# Side-chain requirements for an antibody against a helical site on GpW

The site studied on GpW, a protein from Gammaproteobacteria, posed a problem of mixed chemistry. Its largely helical surface interleaves acidic and basic side chains with alanines and larger aliphatic residues, so an antibody Fv had to cover nonpolar patches while accommodating the charges beside them.

Target sequence: MAYTLEQYEALKAAIAEGALSVRFADRQVTYRSIDEMIRILRLMESDLGLNANSNGGRRFASFSKGF

Starting Fv: VH: QVQLQESGPGLVKPSETLSLTCTVSGGSSFRRGDLLTWIRQSPGKGLEWIGHISVKGTTKYNPSLKSRLTISIDTSKTQFSLKLSSVTAADTAIYYCVRGHYTFFRDIWGQGTMVTVSS VL: DIQMTQSPSSLSASVGDRVTITCQASQDIYFFLNWYQQKPGKAPKLLIYDADRLQTGVPSRFSGSGSGTDFTFTISSLQPEDIATYFCQHYIQKPTAFGGGTKVEIK

This is the structural model for those sequences.
Amino acid sequence: MAYTLEQYEALKAAIAEGALSVRFADRQVTYRSIDEMIRILRLMESDLGLNANSNGGRRFASFSKGF
Amino acid sequence: QVQLQESGPGLVKPSETLSLTCTVSGGSSFRRGDLLTWIRQSPGKGLEWIGHISVKGTTKYNPSLKSRLTISIDTSKTQFSLKLSSVTAADTAIYYCVRGHYTFFRDIWGQGTMVTVSS
Amino acid sequence: DIQMTQSPSSLSASVGDRVTITCQASQDIYFFLNWYQQKPGKAPKLLIYDADRLQTGVPSRFSGSGSGTDFTFTISSLQPEDIATYFCQHYIQKPTAFGGGTKVEIK
């Protein structure tokens, strides 16, 4: 299953608020724990290429600074 | 360049209401995901998060200040404000407004304004 | 609420020295930790976010590491312009909180 940057941002924001429920575009997901949400967030980072690496800076697929 | 500037009285008497406005300039309107934030800094407590307001008007307050605190937003003027009632000397601090974001760390800080609570 | 304990409260070092500052959280904050630099009379400036990610435009001599409750901030080779107070901050829940700060001076 591919993840979107919007889903990543929503999950990270929910973790930062201490919430276990996340509203995505047309559905709401409730997680069992913050630990579960962190594991999923790490999977999203891997899928989206947001991991730190030796190349330096983070790249977002299809995005530009002006968007 | 986007800039934030705090404004308001630098001296407030005990028991009165501290009122500050943050004006955002540089041609950038508020965007979804912005967390419009107040932070203060004092010798006694260091840096302390006061609270924030989202662009839609949803607020979150530090529990230690919640009973005395109101944060509001005016999106048409690109401004947000702080009111802290019943102030004491413990509220003496440098007050910063900050334009933060949920997930992108592109925080923009105002220069800070000193507020002294004294008779 | 989550408390951040930062140490040391101050330090002096020579230009070129490696400087290490630590923060300890009262509970697991995973990687939700930032490092700020504050020069006298100025607002804090974000240097490191999410424990180990360098903010755009920040020199590579600054770095962070750690996860969970124990975090480290390092200046690999102290420069004169690094005289400042450094703060950690967690942001995993509200209220967010800052460490007490570490004042860094040049000998």

All structures and outcomes here were computed, and none came from an assay. Binder residues carry the prefix H: or L: for the heavy or light chain, target residues carry none, and numbering is sequential along each chain. A script chose the mutations, and each design was built on and compared with the best so far, termed the current lead.

## 1. H:G33Y + L:K94R

H:Gly33 in CDR-H1 had no stable target contact, and L:Lys94 in CDR-L3 only grazed Ala16 and Glu17. With tyrosine and arginine in their places, the design scored above the starting Fv and became the current lead.

In a shifted pose, H:Tyr33 lay against Glu9, while L:Arg94 hydrogen-bonded to the Ala16 backbone and formed a salt bridge with Glu17. H:Arg32 also paired with Glu6. The larger side chains probably reached previously unused surface, although their contributions could not be separated.

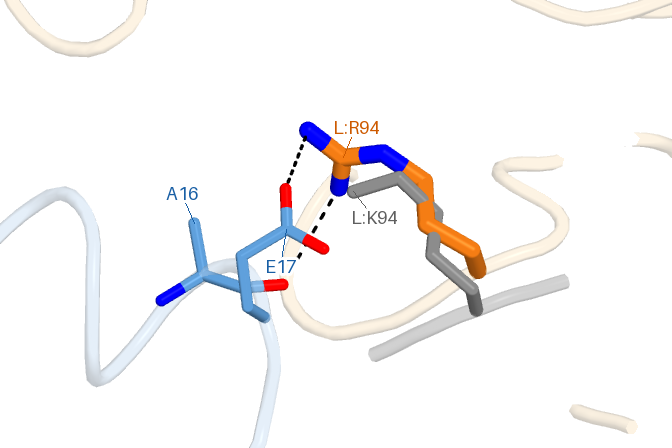
L:K94R beside Ala16 and Glu17, with the old side chain gray, the new one orange and target residues blue. Each close-up shows one of several predicted models, with close polar atoms joined by dashes; some don't hold up in repeat predictions, and the text doesn't count them.

## 2. L:F31L + L:F32Y

In CDR-L1, L:Phe31 rested on Ile38, Leu41 and Arg42, and L:Phe32 on Lys12, Ile15, Ala16 and Ile38. Substituting leucine and tyrosine put the design far below the current lead.

No reliable binding arrangement emerged. Leucine may have covered too little of this largely nonpolar patch, or the tyrosine hydroxyl may have been hard to bury.

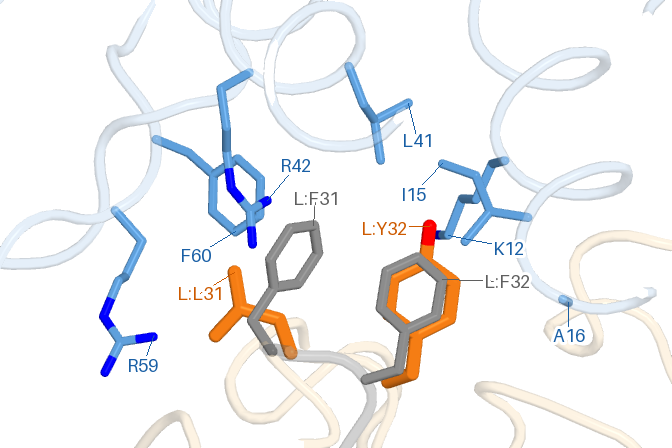
L:F31L + L:F32Y with target residues including Lys12, Ile15, Ala16, Leu41 and Arg42.

## 3. L:F31L + L:D50T

Leucine again replaced the L:Phe31 ring on Ile38, Leu41 and Arg42, while threonine replaced L:Asp50, the CDR-L2 salt-bridge partner of Lys12. The result fell far below the current lead.

The Fv could not be placed with confidence. Losing either the aromatic surface or the complementary charge could have been responsible.

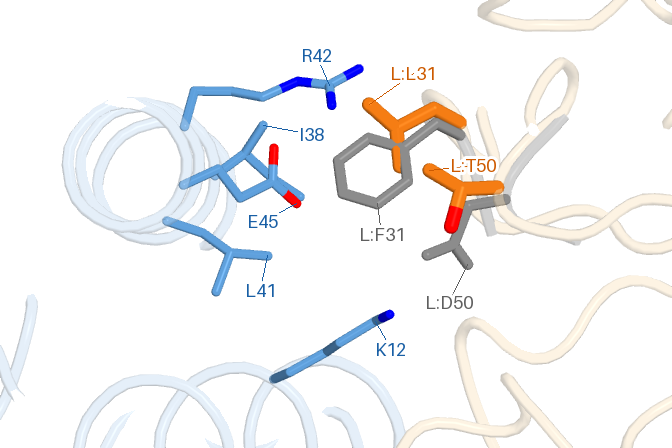
L:F31L + L:D50T overlaid on the earlier pose, near Lys12, Ile38, Leu41 and Arg42.

## 4. L:F31N + L:F32I

The two CDR-L1 phenylalanines, which together spanned the surface from Ile15 to Leu41, became asparagine and isoleucine. This design scored far below the current lead.

Its placement was likewise uncertain. A small amide and a branched aliphatic group were presumably poor substitutes for broad, flat rings.

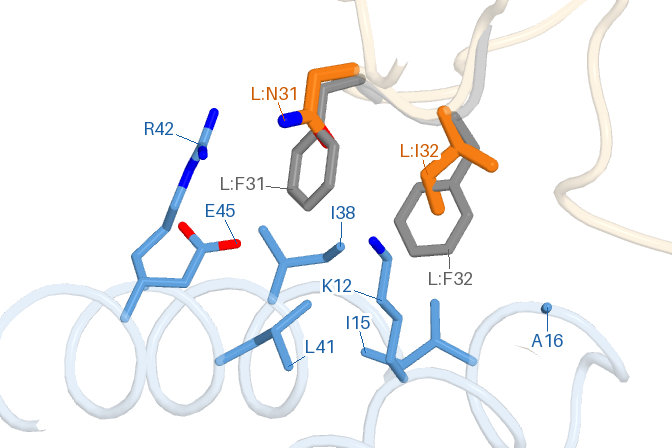
L:F31N + L:F32I overlaid on the earlier pose, near Lys12, Ile15, Ile38 and Leu41.

## 5. H:R32M

Methionine replaced H:Arg32, the CDR-H1 residue that formed a salt bridge with Glu6. The design scored level with the current lead and was not retained.

H:Met32 barely reached Glu6. The ion pair apparently contributed little, as is common when water competes for both charges.

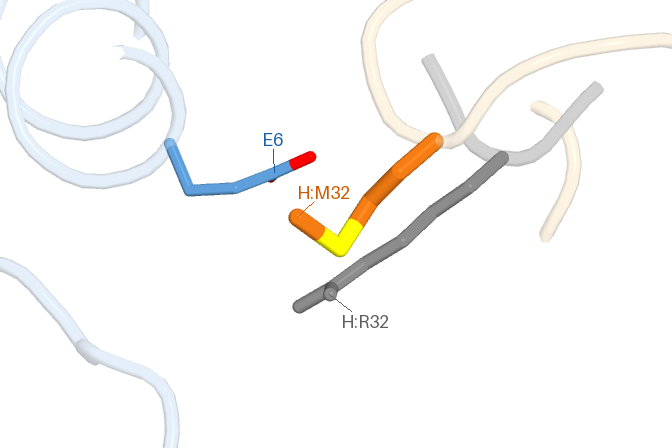
H:R32M beside Glu6.

## 6. H:F105G + L:Q93G

Glycine replaced both H:Phe105 in CDR-H3, which brushed Lys12, and L:Gln93 in CDR-L3, whose backbone hydrogen-bonded to that of Ala16. The modelled interface improved, and both mutations entered the current lead.

H:Gly105 made no stable contact, whereas L:Gly93 preserved the backbone bond, which needs no side chain. The contacts did not explain the gain, though the loops may have settled more easily with less bulk.

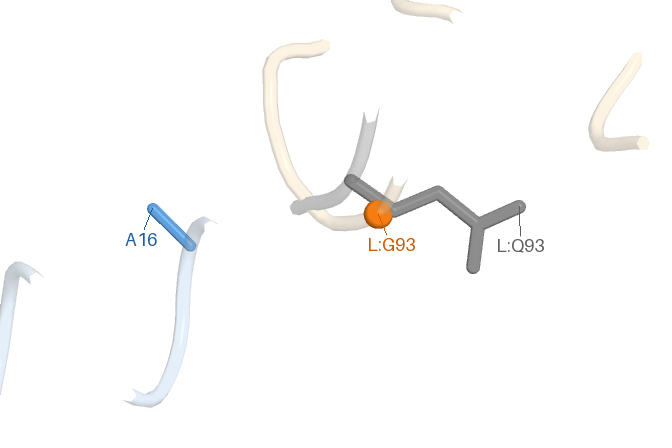
L:Q93G beside Ala16.

## 7. L:D50Q + L:G93Y

L:Asp50, paired with Lys12, became glutamine, and L:Gly93, bonded to the Ala16 backbone, became tyrosine. Together they were expected to reduce affinity and were not carried forward.

L:Gln50 hydrogen-bonded to Tyr8, Lys12 and Glu45. L:Tyr93 kept the backbone bond and leaned on Gly18, while packing against Ala16 passed from L:Tyr91 to L:Ile92. The new contacts may not have compensated for the lost salt bridge or the disturbed CDR-L3 packing.

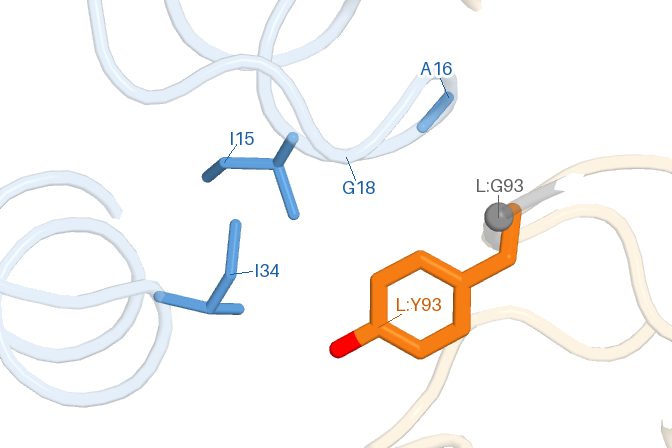
L:G93Y with Ile15, Ala16, Gly18 and Ile34.

## 8. H:Y33L

H:Tyr33, by then lying across Glu9, Ala10 and Ala13, was changed to leucine. The modelled interface fared about the same, and tyrosine stayed in the current lead.

H:Leu33 packed only on Glu9, which suggested that the ring's wider coverage was dispensable.

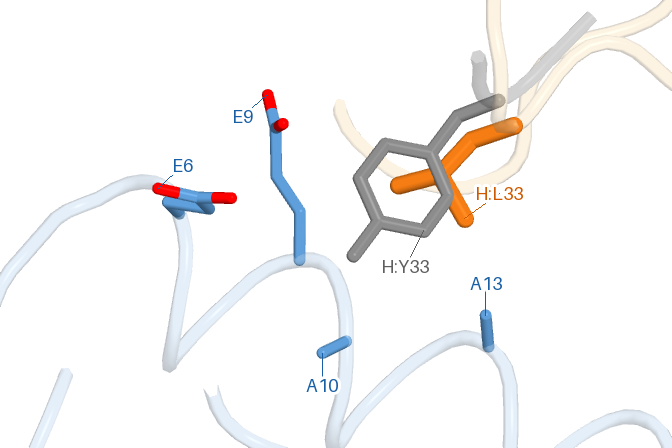
H:Y33L with Glu6, Glu9, Ala10 and Ala13.

## 9. L:D50E + L:Y91E

Glutamate replaced both L:Asp50, the partner of Lys12, and L:Tyr91, which covered Ala16 from CDR-L3. The modelled interface deteriorated sharply.

L:Glu50 retained the salt bridge and gained a backbone hydrogen bond to Arg59, but L:Glu91 scarcely touched Ala16. The pose moved, H:Tyr33 left Glu9, and L:Arg53 lost its bond to the Leu50 backbone. A carboxylate was probably ill suited to the alanine surface, although the longer acid at L:50 may also have displaced the Fv.

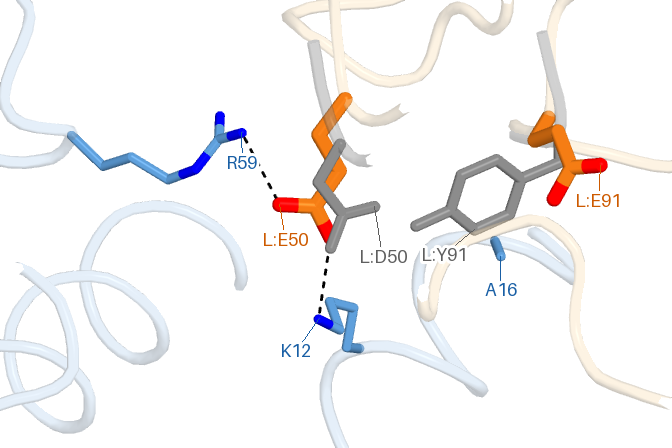
L:D50E + L:Y91E with Lys12, Ala16 and Arg59.

## 10. H:T103A

H:Thr103 in CDR-H3, which packed on Lys12 and hydrogen-bonded to it through the backbone, was shortened to alanine. The mutation was expected to enhance affinity and joined the current lead.

H:Ala103 kept both interactions and also nestled against Tyr8 and Glu9, while H:His101 gained packing and a hydrogen bond with Glu9. Removing the branched side chain likely let the loop sit closer to the helix.

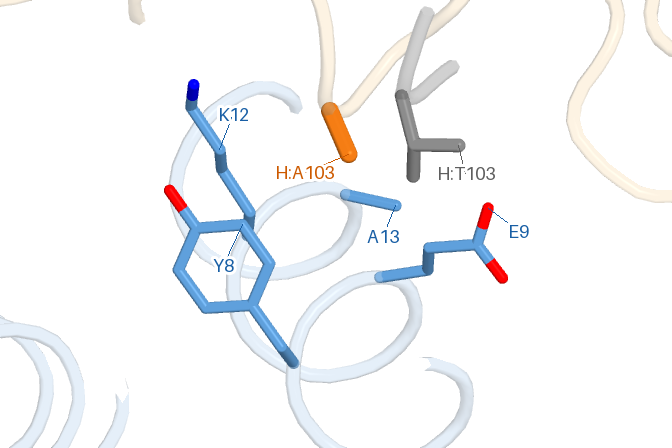
H:T103A with Tyr8, Glu9, Lys12 and Ala13.

## 11. L:F31K

L:Phe31, then resting on Leu41 and Arg42, was changed to lysine. The design scored below the current lead.

L:Lys31 merely skimmed Ala52. The pose shifted, bringing H:Leu35 onto Glu17 and parting H:His101 from Glu9. A flexible cation probably covered Leu41 poorly and was unwelcome near Arg42. Like the earlier paired mutations, this pointed to a preference for the ring.

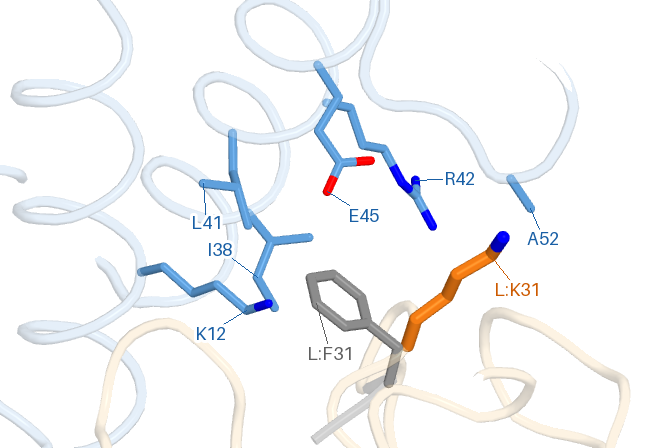
L:F31K with target residues including Ile38, Leu41, Arg42 and Ala52.

## 12. H:H101I + L:Y91I

Isoleucine replaced both H:His101, which packed and hydrogen-bonded with Glu9 from CDR-H3, and L:Tyr91, which lay on Ala16. The pair was expected to reduce affinity substantially.

H:Ile101 had no stable contact, L:Ile91 only grazed Ala16, and H:His52 and H:Tyr102 lost their hydrogen bonds to Glu17. Isoleucine seemingly reproduced neither the polarity of histidine nor the reach of tyrosine.

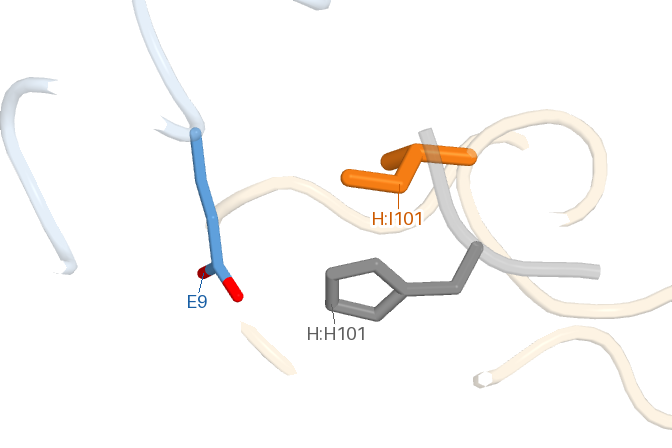
H:H101I beside Glu9.

## 13. H:K60Q + H:R106P

H:Lys60 in CDR-H2, marginally touching Glu17, became glutamine, and H:Arg106 in CDR-H3, packed on Phe67, became proline. The current lead scored far above this design.

Neither new residue engaged the target steadily. In the altered pose, H:Ala103 left Tyr8 and Glu9, and H:His52 lost its bond to Glu17. Proline may have distorted CDR-H3, though the pair also removed positive charge facing an acidic surface.

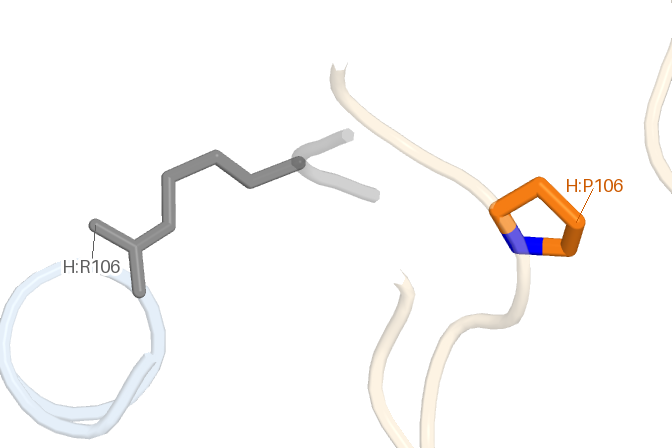
H:R106P, with the old binder overlaid on the new pose and no target residue near enough to draw.

## 14. H:Y102K + H:F104G

In CDR-H3, H:Tyr102 packed on Ala13 and Glu17 and hydrogen-bonded to the latter, while H:Phe104 contacted Tyr8, Glu9 and Leu50. With lysine and glycine in their places, the design scored above the current lead and succeeded it.

H:Lys102 only brushed Ala13 and Ala16, and H:Gly104 had no stable contact. Hydrogen bonds from H:His52 to Glu17 and H:His101 to Glu9 also disappeared. These losses left the gain unexplained, although reduced crowding or added positive charge near the glutamates was a possible cause.

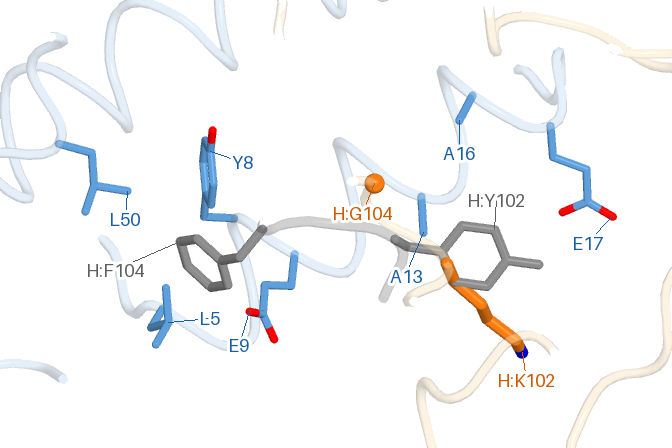
H:Y102K + H:F104G with target residues including Tyr8, Glu9, Ala13, Glu17 and Leu50.

## 15. L:Y91G

L:Tyr91, which now hydrogen-bonded to Lys12 as well as covering Ala16, was reduced to glycine. The modelled interface deteriorated markedly.

L:Gly91 kept only a faint contact with Ala16. This single mutation suggested that the tyrosine side chain mattered in its own right, consistent with the designs containing glutamate or isoleucine there.

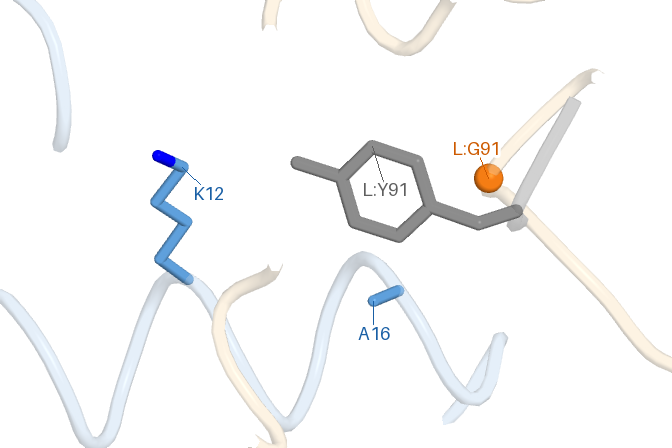
L:Y91G with Lys12 and Ala16.

## The resulting Fv

Design 14 was the best overall, scoring far above the starting Fv with a confidently predicted interface. It carried H:G33Y + H:Y102K + H:T103A + H:F104G + H:F105G + L:Q93G + L:K94R.

Final Fv: VH: QVQLQESGPGLVKPSETLSLTCTVSGGSSFRRYDLLTWIRQSPGKGLEWIGHISVKGTTKYNPSLKSRLTISIDTSKTQFSLKLSSVTAADTAIYYCVRGHKAGGRDIWGQGTMVTVSS VL: DIQMTQSPSSLSASVGDRVTITCQASQDIYFFLNWYQQKPGKAPKLLIYDADRLQTGVPSRFSGSGSGTDFTFTISSLQPEDIATYFCQHYIGRPTAFGGGTKVEIK

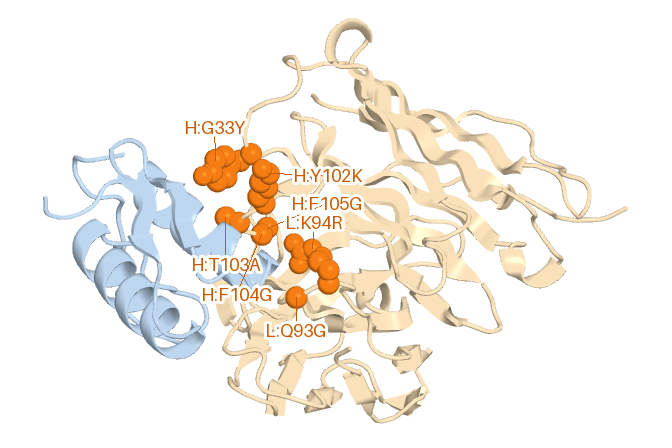
The final complex, with GpW pale blue, the Fv pale orange and side chains that differ from the start as orange spheres.

## What the predictions favored at this site

The predictions favored light-chain aromatics over the nonpolar surface, most directly L:Tyr91 on Ala16 and Lys12, and L:Phe31 on Leu41. L:Phe32 on Ile15 and Ile38 and the L:Asp50 salt bridge to Lys12 also appeared worth keeping, although neither was mutated alone. L:Tyr30 at Ile34 and Asp35, L:Ile92 at Ile15 and L:Arg53 at Glu45 contributed contacts but were never varied. The backbone of Ala16 was bonded by L:Gly93 and L:Arg94.

In the heavy chain, small residues were favored in CDR-H3: alanine at H:103 and, as parts of paired mutations, glycines at H:104 and H:105. H:His101 and H:Arg106 flanked them and met Glu9, the latter through a salt bridge. CDR-H1 was more permissive, accepting methionine at H:32 or leucine at H:33.

The changes to avoid, on these predictions, were replacing the rings at L:31 and L:91 with small, aliphatic or charged side chains and, less certainly, altering L:Asp50 or putting proline at H:106. Additional contacts alone did not guarantee better predicted binding.